# Minibinder substitutions against an Enterococcus XRE family transcriptional regulator

The target is an XRE family transcriptional regulator from Enterococcus.

Target sequence: MDKGVADIVKIKQVLKQESVKSLVEGTGLSKSTISSLKSGTRKVEKLNLSAAIKLTEYSDQVFRPIIEIWGEKPKK

Starting binder sequence: SNYSEDDYTADDYIKLYNKVERNLARSRQIRAAALRRRSAERLLSAAEEVRRRIERKIAAVPRGSRDYRRLRRALRKLNRTIRRIRRLIARS

This is the structural model for those sequences.
């Protein structure tokens, strides 16, 4: 099983498409961290590896149904 | 968009229904409750759009046709699956 993957594209997508509340609950990262990433005051490229992995795992678990049904990007 | 509703056949919608079922099984396997709930919420949104498209397709095919009957059957199954998705959300 491939564990410990960090994917910047997936991280940026979930930050754009998911609420602060959902990301905090699903990743365990702090509200401050999530909020600053969404606003751009903290850069995704500067995340520690653990946080990047948690956000990537969130994307894989939450967005896979939509990707499987509608392909790579959900229809708006 | 890479997706036009007009390009979807009855066979395509039956395949989409099967994908909804498969993804419900995947969502149920997620151990973390918050992730399981959010996965199921995303699936519900997709399943409801599939349902709307099936309903529109049913209105566009001749009543009594094979496609009409197949789509009606798929719609009944999808309605049951949507109820299961909602139950998963409620208990997660």
């Amino acid at each position: 099983m491939d564990k410990g993957v960090a994917d910047i594209v997936k991280i940026k997508q979930v930050l754009k498409q998911e609420s602060v509340k959902s990301l905090v609950e699903g990743t365990g990262l702090s509200k401050s961290t999530i909020s600053s990433l969404k606003s751009g005051t903290r850069k995704v490229e500067k995340l520690n590896l653990s946080a990047a992995i948690k956000l990537t795992e969130y994307s894989d678990q939450v967005f896979r149904p939509i990707i499987e049904i509608w392909g790579e990007k959900p229809k708006k | 968009s890479n997706y036009s509703e007009d390009d979807y056949t009855a066979d395509d919608y039956i395949k989409l229904y099967n994908k909804v079922e498969r993804n419900l099984a995947r969502s149920r396997q997620i151990r973390a409750a918050a992730l399981r709930r959010r996965s199921a919420e995303r699936l519900l949104s997709a399943a409801e759009e599939v349902r709307r498209r099936i309903e529109r397709k049913i209105a566009a095919v001749p009543r009594g046709s094979r496609d009409y009957r197949r789509l009606r059957r798929a719609l009944r199954k999808l309605n049951r699956t949507i109820r299961r998705i909602r139950r998963l959300i409620a208990r997660s």

All structures here are computed rather than measured, so every effect on binding is a prediction.

## Step 1: I30S

I30S is expected to hurt binding. Ile30, in a binder loop, rests against target Gln61, which the smaller serine hardly reaches. Binder Ala34 and Arg37 also lose their contacts with target Glu25, and binder Arg26 its packing on target Arg64, suggesting that isoleucine helps seat this region. The starting design remains the incumbent.

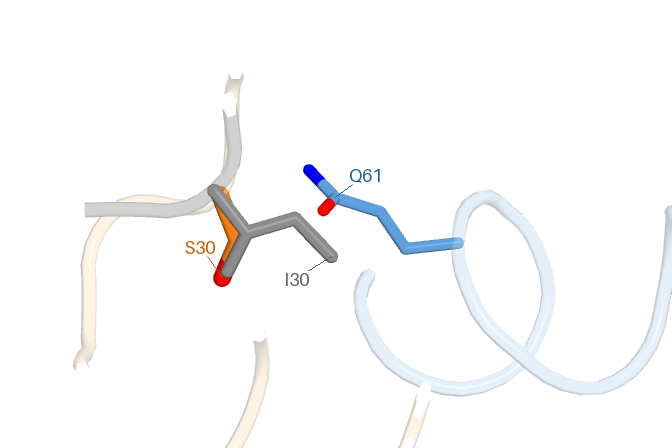
I30S near target Gln61, with the old side chain gray, the new one orange and target residues blue. The close-ups each come from a single predicted structure, whose polar contacts are dashed; only those that persist from model to model count as bonds in the text.

## Step 2: L35R

L35R is expected to hurt badly and is dropped. Leu35, in binder helix 2, lies against target Gly26 and Tyr58. With arginine, the binder cannot be placed reliably. A long, charged side chain probably suits this patch less well than a compact hydrophobic one.

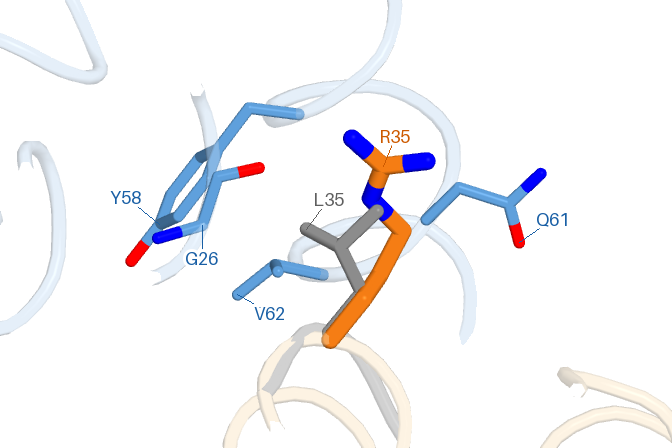
L35R overlaid on the earlier pose, with target Gly26, Tyr58, Gln61 and Val62.

## Step 3: L43Y

The prediction is that L43Y hurts severely, so leucine stays. Leu43 in binder helix 2 contacts target Pro65, whereas the tyrosine variant has no dependable bound arrangement. The space beside the proline may be too tight for an aromatic ring.

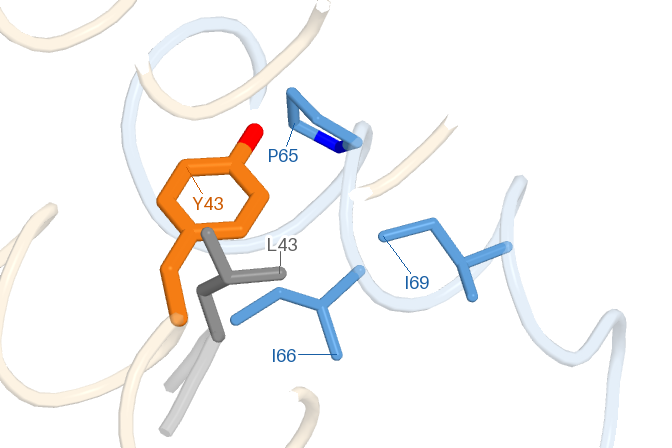
L43Y with target Pro65, Ile66 and Ile69.

## Step 4: L35K

L35K is expected to hurt greatly, leaving the incumbent unchanged. Like arginine, lysine replaces the leucine that covers target Gly26 and Tyr58 and leaves the binding mode uncertain. Both results suggest that this patch tolerates positive charge poorly.

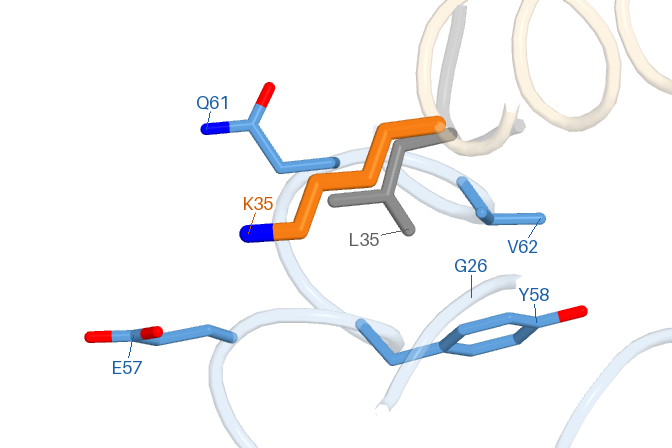
L35K overlaid on the earlier pose, with target Gly26, Glu57, Tyr58, Gln61 and Val62.

## Step 5: S39T

S39T is expected to help, and the variant becomes the incumbent. Ser39 in binder helix 2 hydrogen-bonds to the backbone of target Gln61. Threonine keeps that bond and adds packing against target Val62 and Pro65. Its extra methyl group plausibly fills a small nonpolar gap.

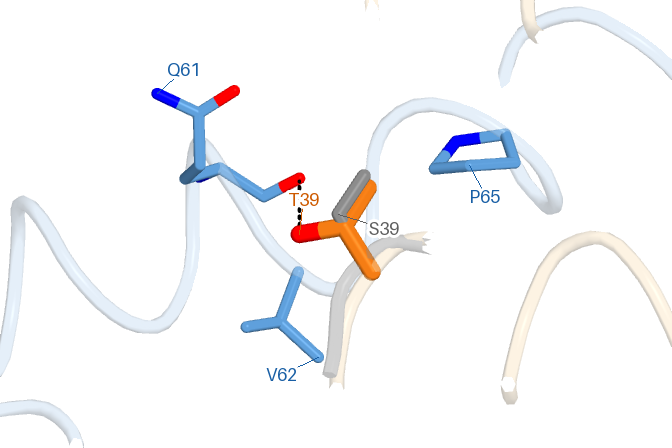
S39T with target Gln61, Val62 and Pro65.

## Step 6: R38K

Modelling suggests that R38K hurts, so arginine is retained. Arg38 in binder helix 2 forms a salt bridge with target Glu18 and touches Val62. Lysine pairs with target Glu25 instead and contacts Ser22, Tyr58 and Val62, while binder Arg42 loses target Phe63. The new contacts apparently do not repay the losses around Glu18 and Phe63.

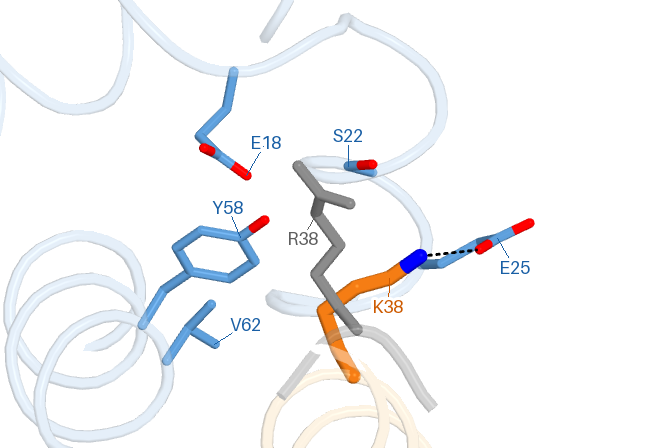
R38K with target Glu18, Ser22, Glu25, Tyr58 and Val62.

## Step 7: N23Q

N23Q is expected to make little difference and is not kept. In the incumbent, Asn23 of binder helix 1 touches target Pro65 and hydrogen-bonds to Glu68. Glutamine lies against both and reaches target Ile69, but that hydrogen bond disappears, as do the polar links from binder Lys19 and Arg26 to Glu68. Gains and losses may cancel.

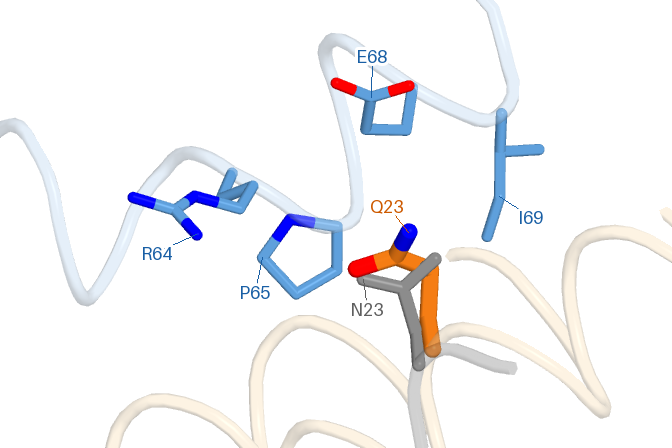
N23Q with target Arg64, Pro65, Glu68 and Ile69.

## Step 8: N23E

N23E is expected to help and joins S39T in the incumbent. Glutamate gives up asparagine's hydrogen bond to target Glu68, keeps the Pro65 contact and forms a salt bridge with target Arg64. Since the similarly sized glutamine brings no gain, the charge is probably responsible, despite its closeness to the negative Glu68.

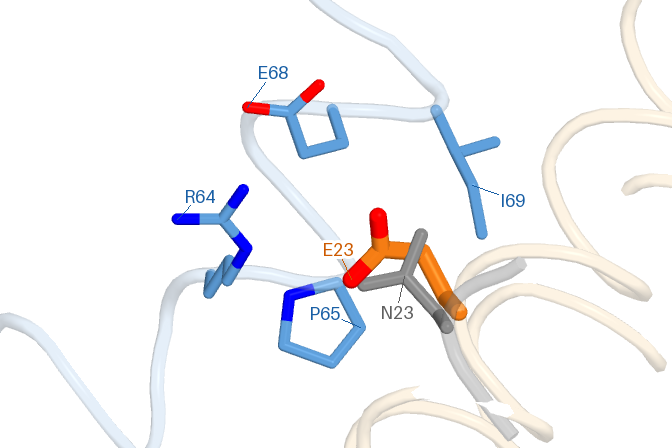
N23E with target Arg64, Pro65, Glu68 and Ile69.

## Step 9: A34N

Binding is expected to be hurt by A34N, so alanine stays. Both residues, in binder helix 2, sit against target Glu25. The contacts do not explain the loss.

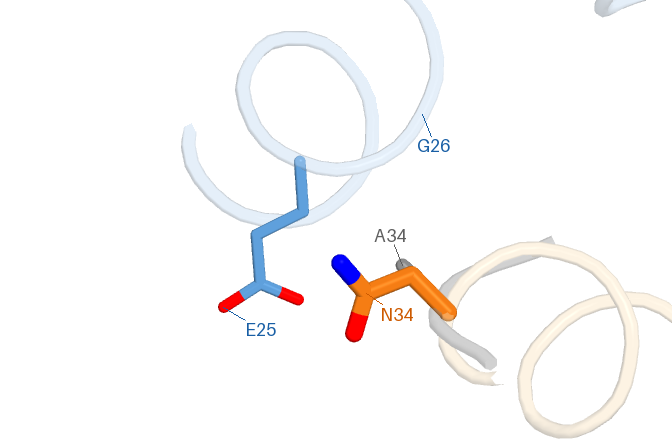
A34N with target Glu25 and Gly26.

## Step 10: T39Q

T39Q is expected to hurt and is set aside. In the incumbent's model, binder Thr39 rests on target Pro65. Glutamine keeps that contact and hydrogen-bonds to the backbone of target Gln61, but binder Ile30 loses its hold on Gln61. The longer side chain may disturb the neighbouring loop's fit.

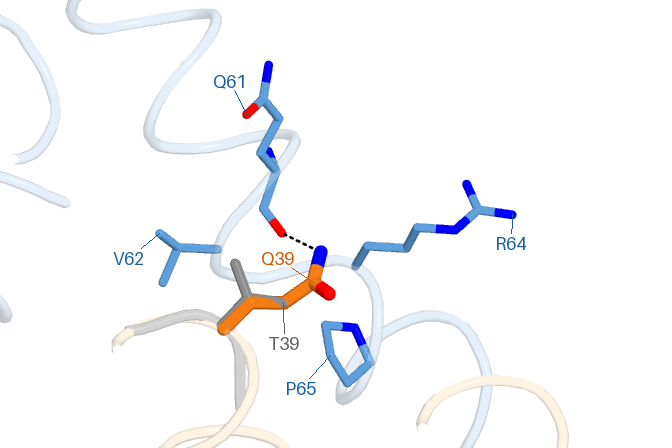
T39Q with target Gln61, Val62, Arg64 and Pro65.

## Step 11: T39Y

T39Y is predicted to hurt heavily, and threonine remains. Tyrosine extends beyond target Pro65 to Gln61 and Arg64, yet binder Glu23 comes off Pro65 and binder Ile30 off Gln61. As with glutamine, added bulk seems to gain contacts at its neighbours' expense.

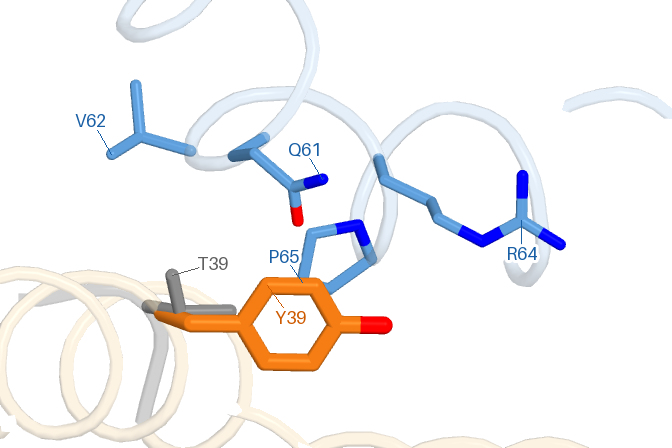
T39Y with target Gln61, Val62, Arg64 and Pro65.

## Step 12: E23D

E23D is expected to hurt sharply and is discarded. Binder Glu23 pairs with target Arg64 and lies against Pro65 and Glu68, while the aspartate variant yields no trustworthy complex. Aspartate has the same charge but is one methylene shorter, so the charge probably needs enough reach to be useful.

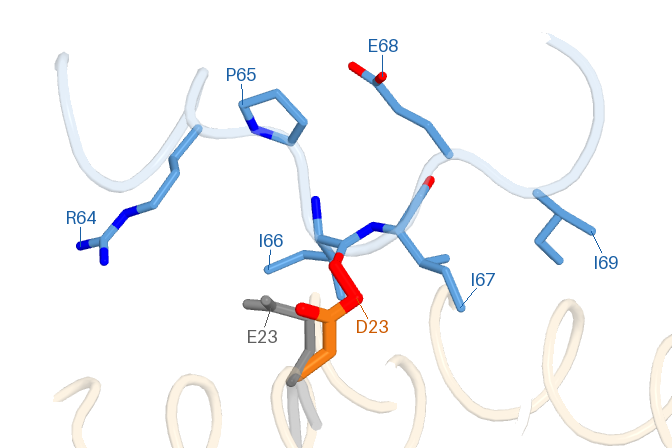
E23D with target residues Arg64 through Ile69.

## Step 13: R42Y

The models indicate that R42Y helps, and the incumbent now carries N23E/S39T/R42Y. Arg42 in binder helix 2 forms a salt bridge with target Glu18 and contacts Phe63 and Ile66. Tyrosine hydrogen-bonds to Glu18 and packs against all three, plus target Val62. Its ring likely suits this largely hydrophobic patch while its hydroxyl preserves a polar link.

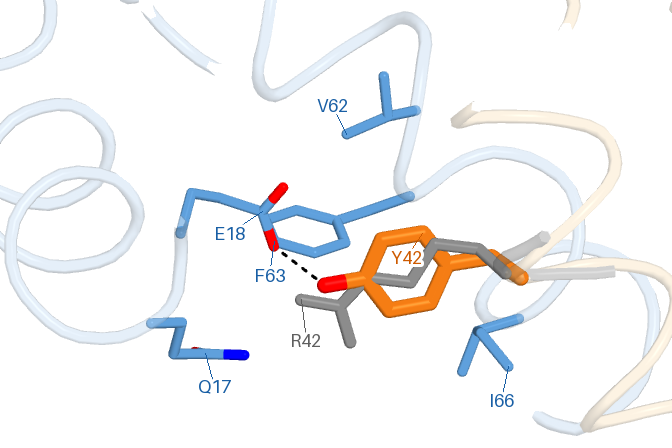
R42Y with target Gln17, Glu18, Val62, Phe63 and Ile66.

## Step 14: E49R

No real change in binding is expected from E49R, so the incumbent stands. Either side chain, in binder helix 2, lies against target Trp70, suggesting that packing matters more than charge here. New contacts from binder Ala46 to target Ile66 and Trp70 bring no evident benefit.

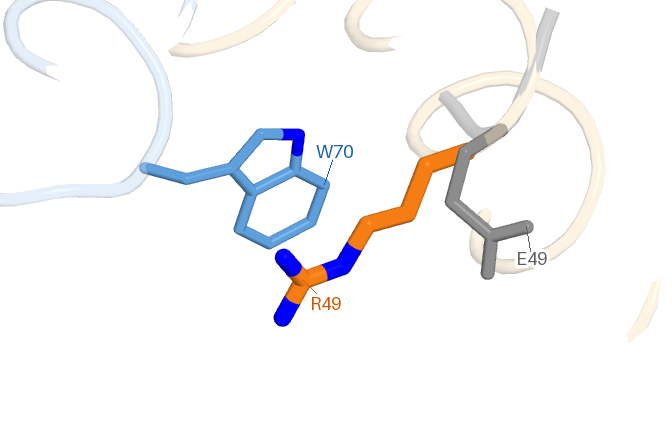
E49R with target Trp70.

## Step 15: A46V

A46V is expected to be roughly neutral and is not carried forward. Ala46 in binder helix 2 only grazes target Ile66, Ile69 and Trp70, and valine engages all three. However, binder Val20 loses target Ile69, and binder Glu23 trades target Pro65 for Ile69. Packing appears to be redistributed rather than improved.

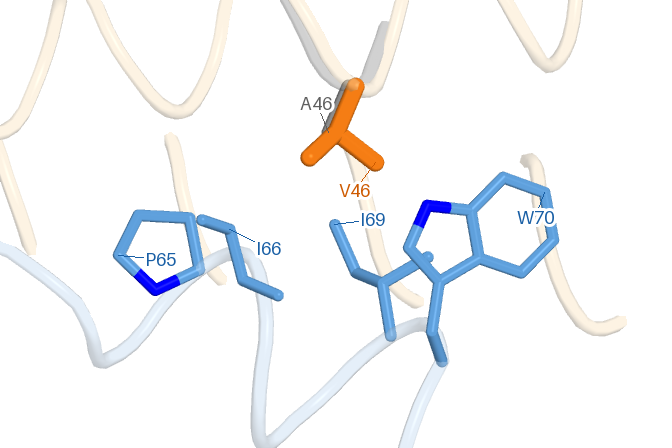
A46V with target Pro65, Ile66, Ile69 and Trp70.

## Step 16: R26F

R26F leaves predicted binding about the same, and the incumbent is kept. Arg26 in binder helix 1 lies against target Arg64 despite their like charges. Phenylalanine preserves the contact without the charge, so that repulsion may cost little.

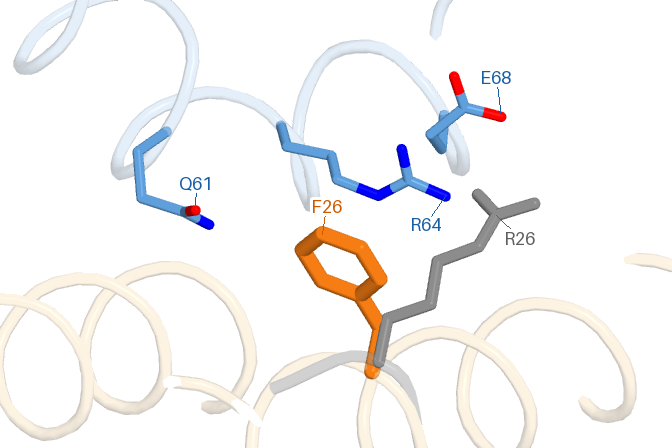
R26F with target Gln61, Arg64 and Glu68.

## Final design: N23E/S39T/R42Y

The best design overall carries N23E/S39T/R42Y. It is predicted to bind far better than the start, with a confidently modelled interface.

Final binder sequence: SNYSEDDYTADDYIKLYNKVERELARSRQIRAAALRRRTAEYLLSAAEEVRRRIERKIAAVPRGSRDYRRLRRALRKLNRTIRRIRRLIARS

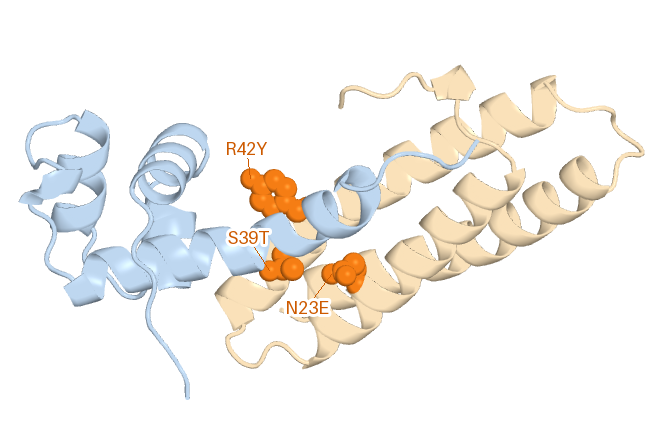
The final complex, with the target pale blue, the binder pale orange and the N23E/S39T/R42Y side chains as orange spheres.

## What the predictions favor for this target

The modelled interface relies heavily on the target's helical stretch from Tyr58 to Trp70. Binder Leu16 and Val20 cover target Ile69, while binder Leu16, Glu49, Val50 and Arg53 surround target Trp70. Of these binder positions, only 49 is varied.

In binder helix 2, the predictions favor leucine at 35 and 43, alanine at 34 and a compact threonine at 39. They also favor arginine at 38 and tyrosine at 42, both linked to target Glu18, with the ring on target Val62, Phe63 and Ile66. Elsewhere in the binder they prefer isoleucine at 30 and glutamate at 23, although the glutamate's salt bridge to target Arg64 is absent from the final model and remains a tentative explanation.

The substitutions tried at binder positions 26, 46 and 49 make little predicted difference. The main things to avoid in the binder are positive charge at 35, tyrosine at 39 or 43, and the shorter aspartate at 23.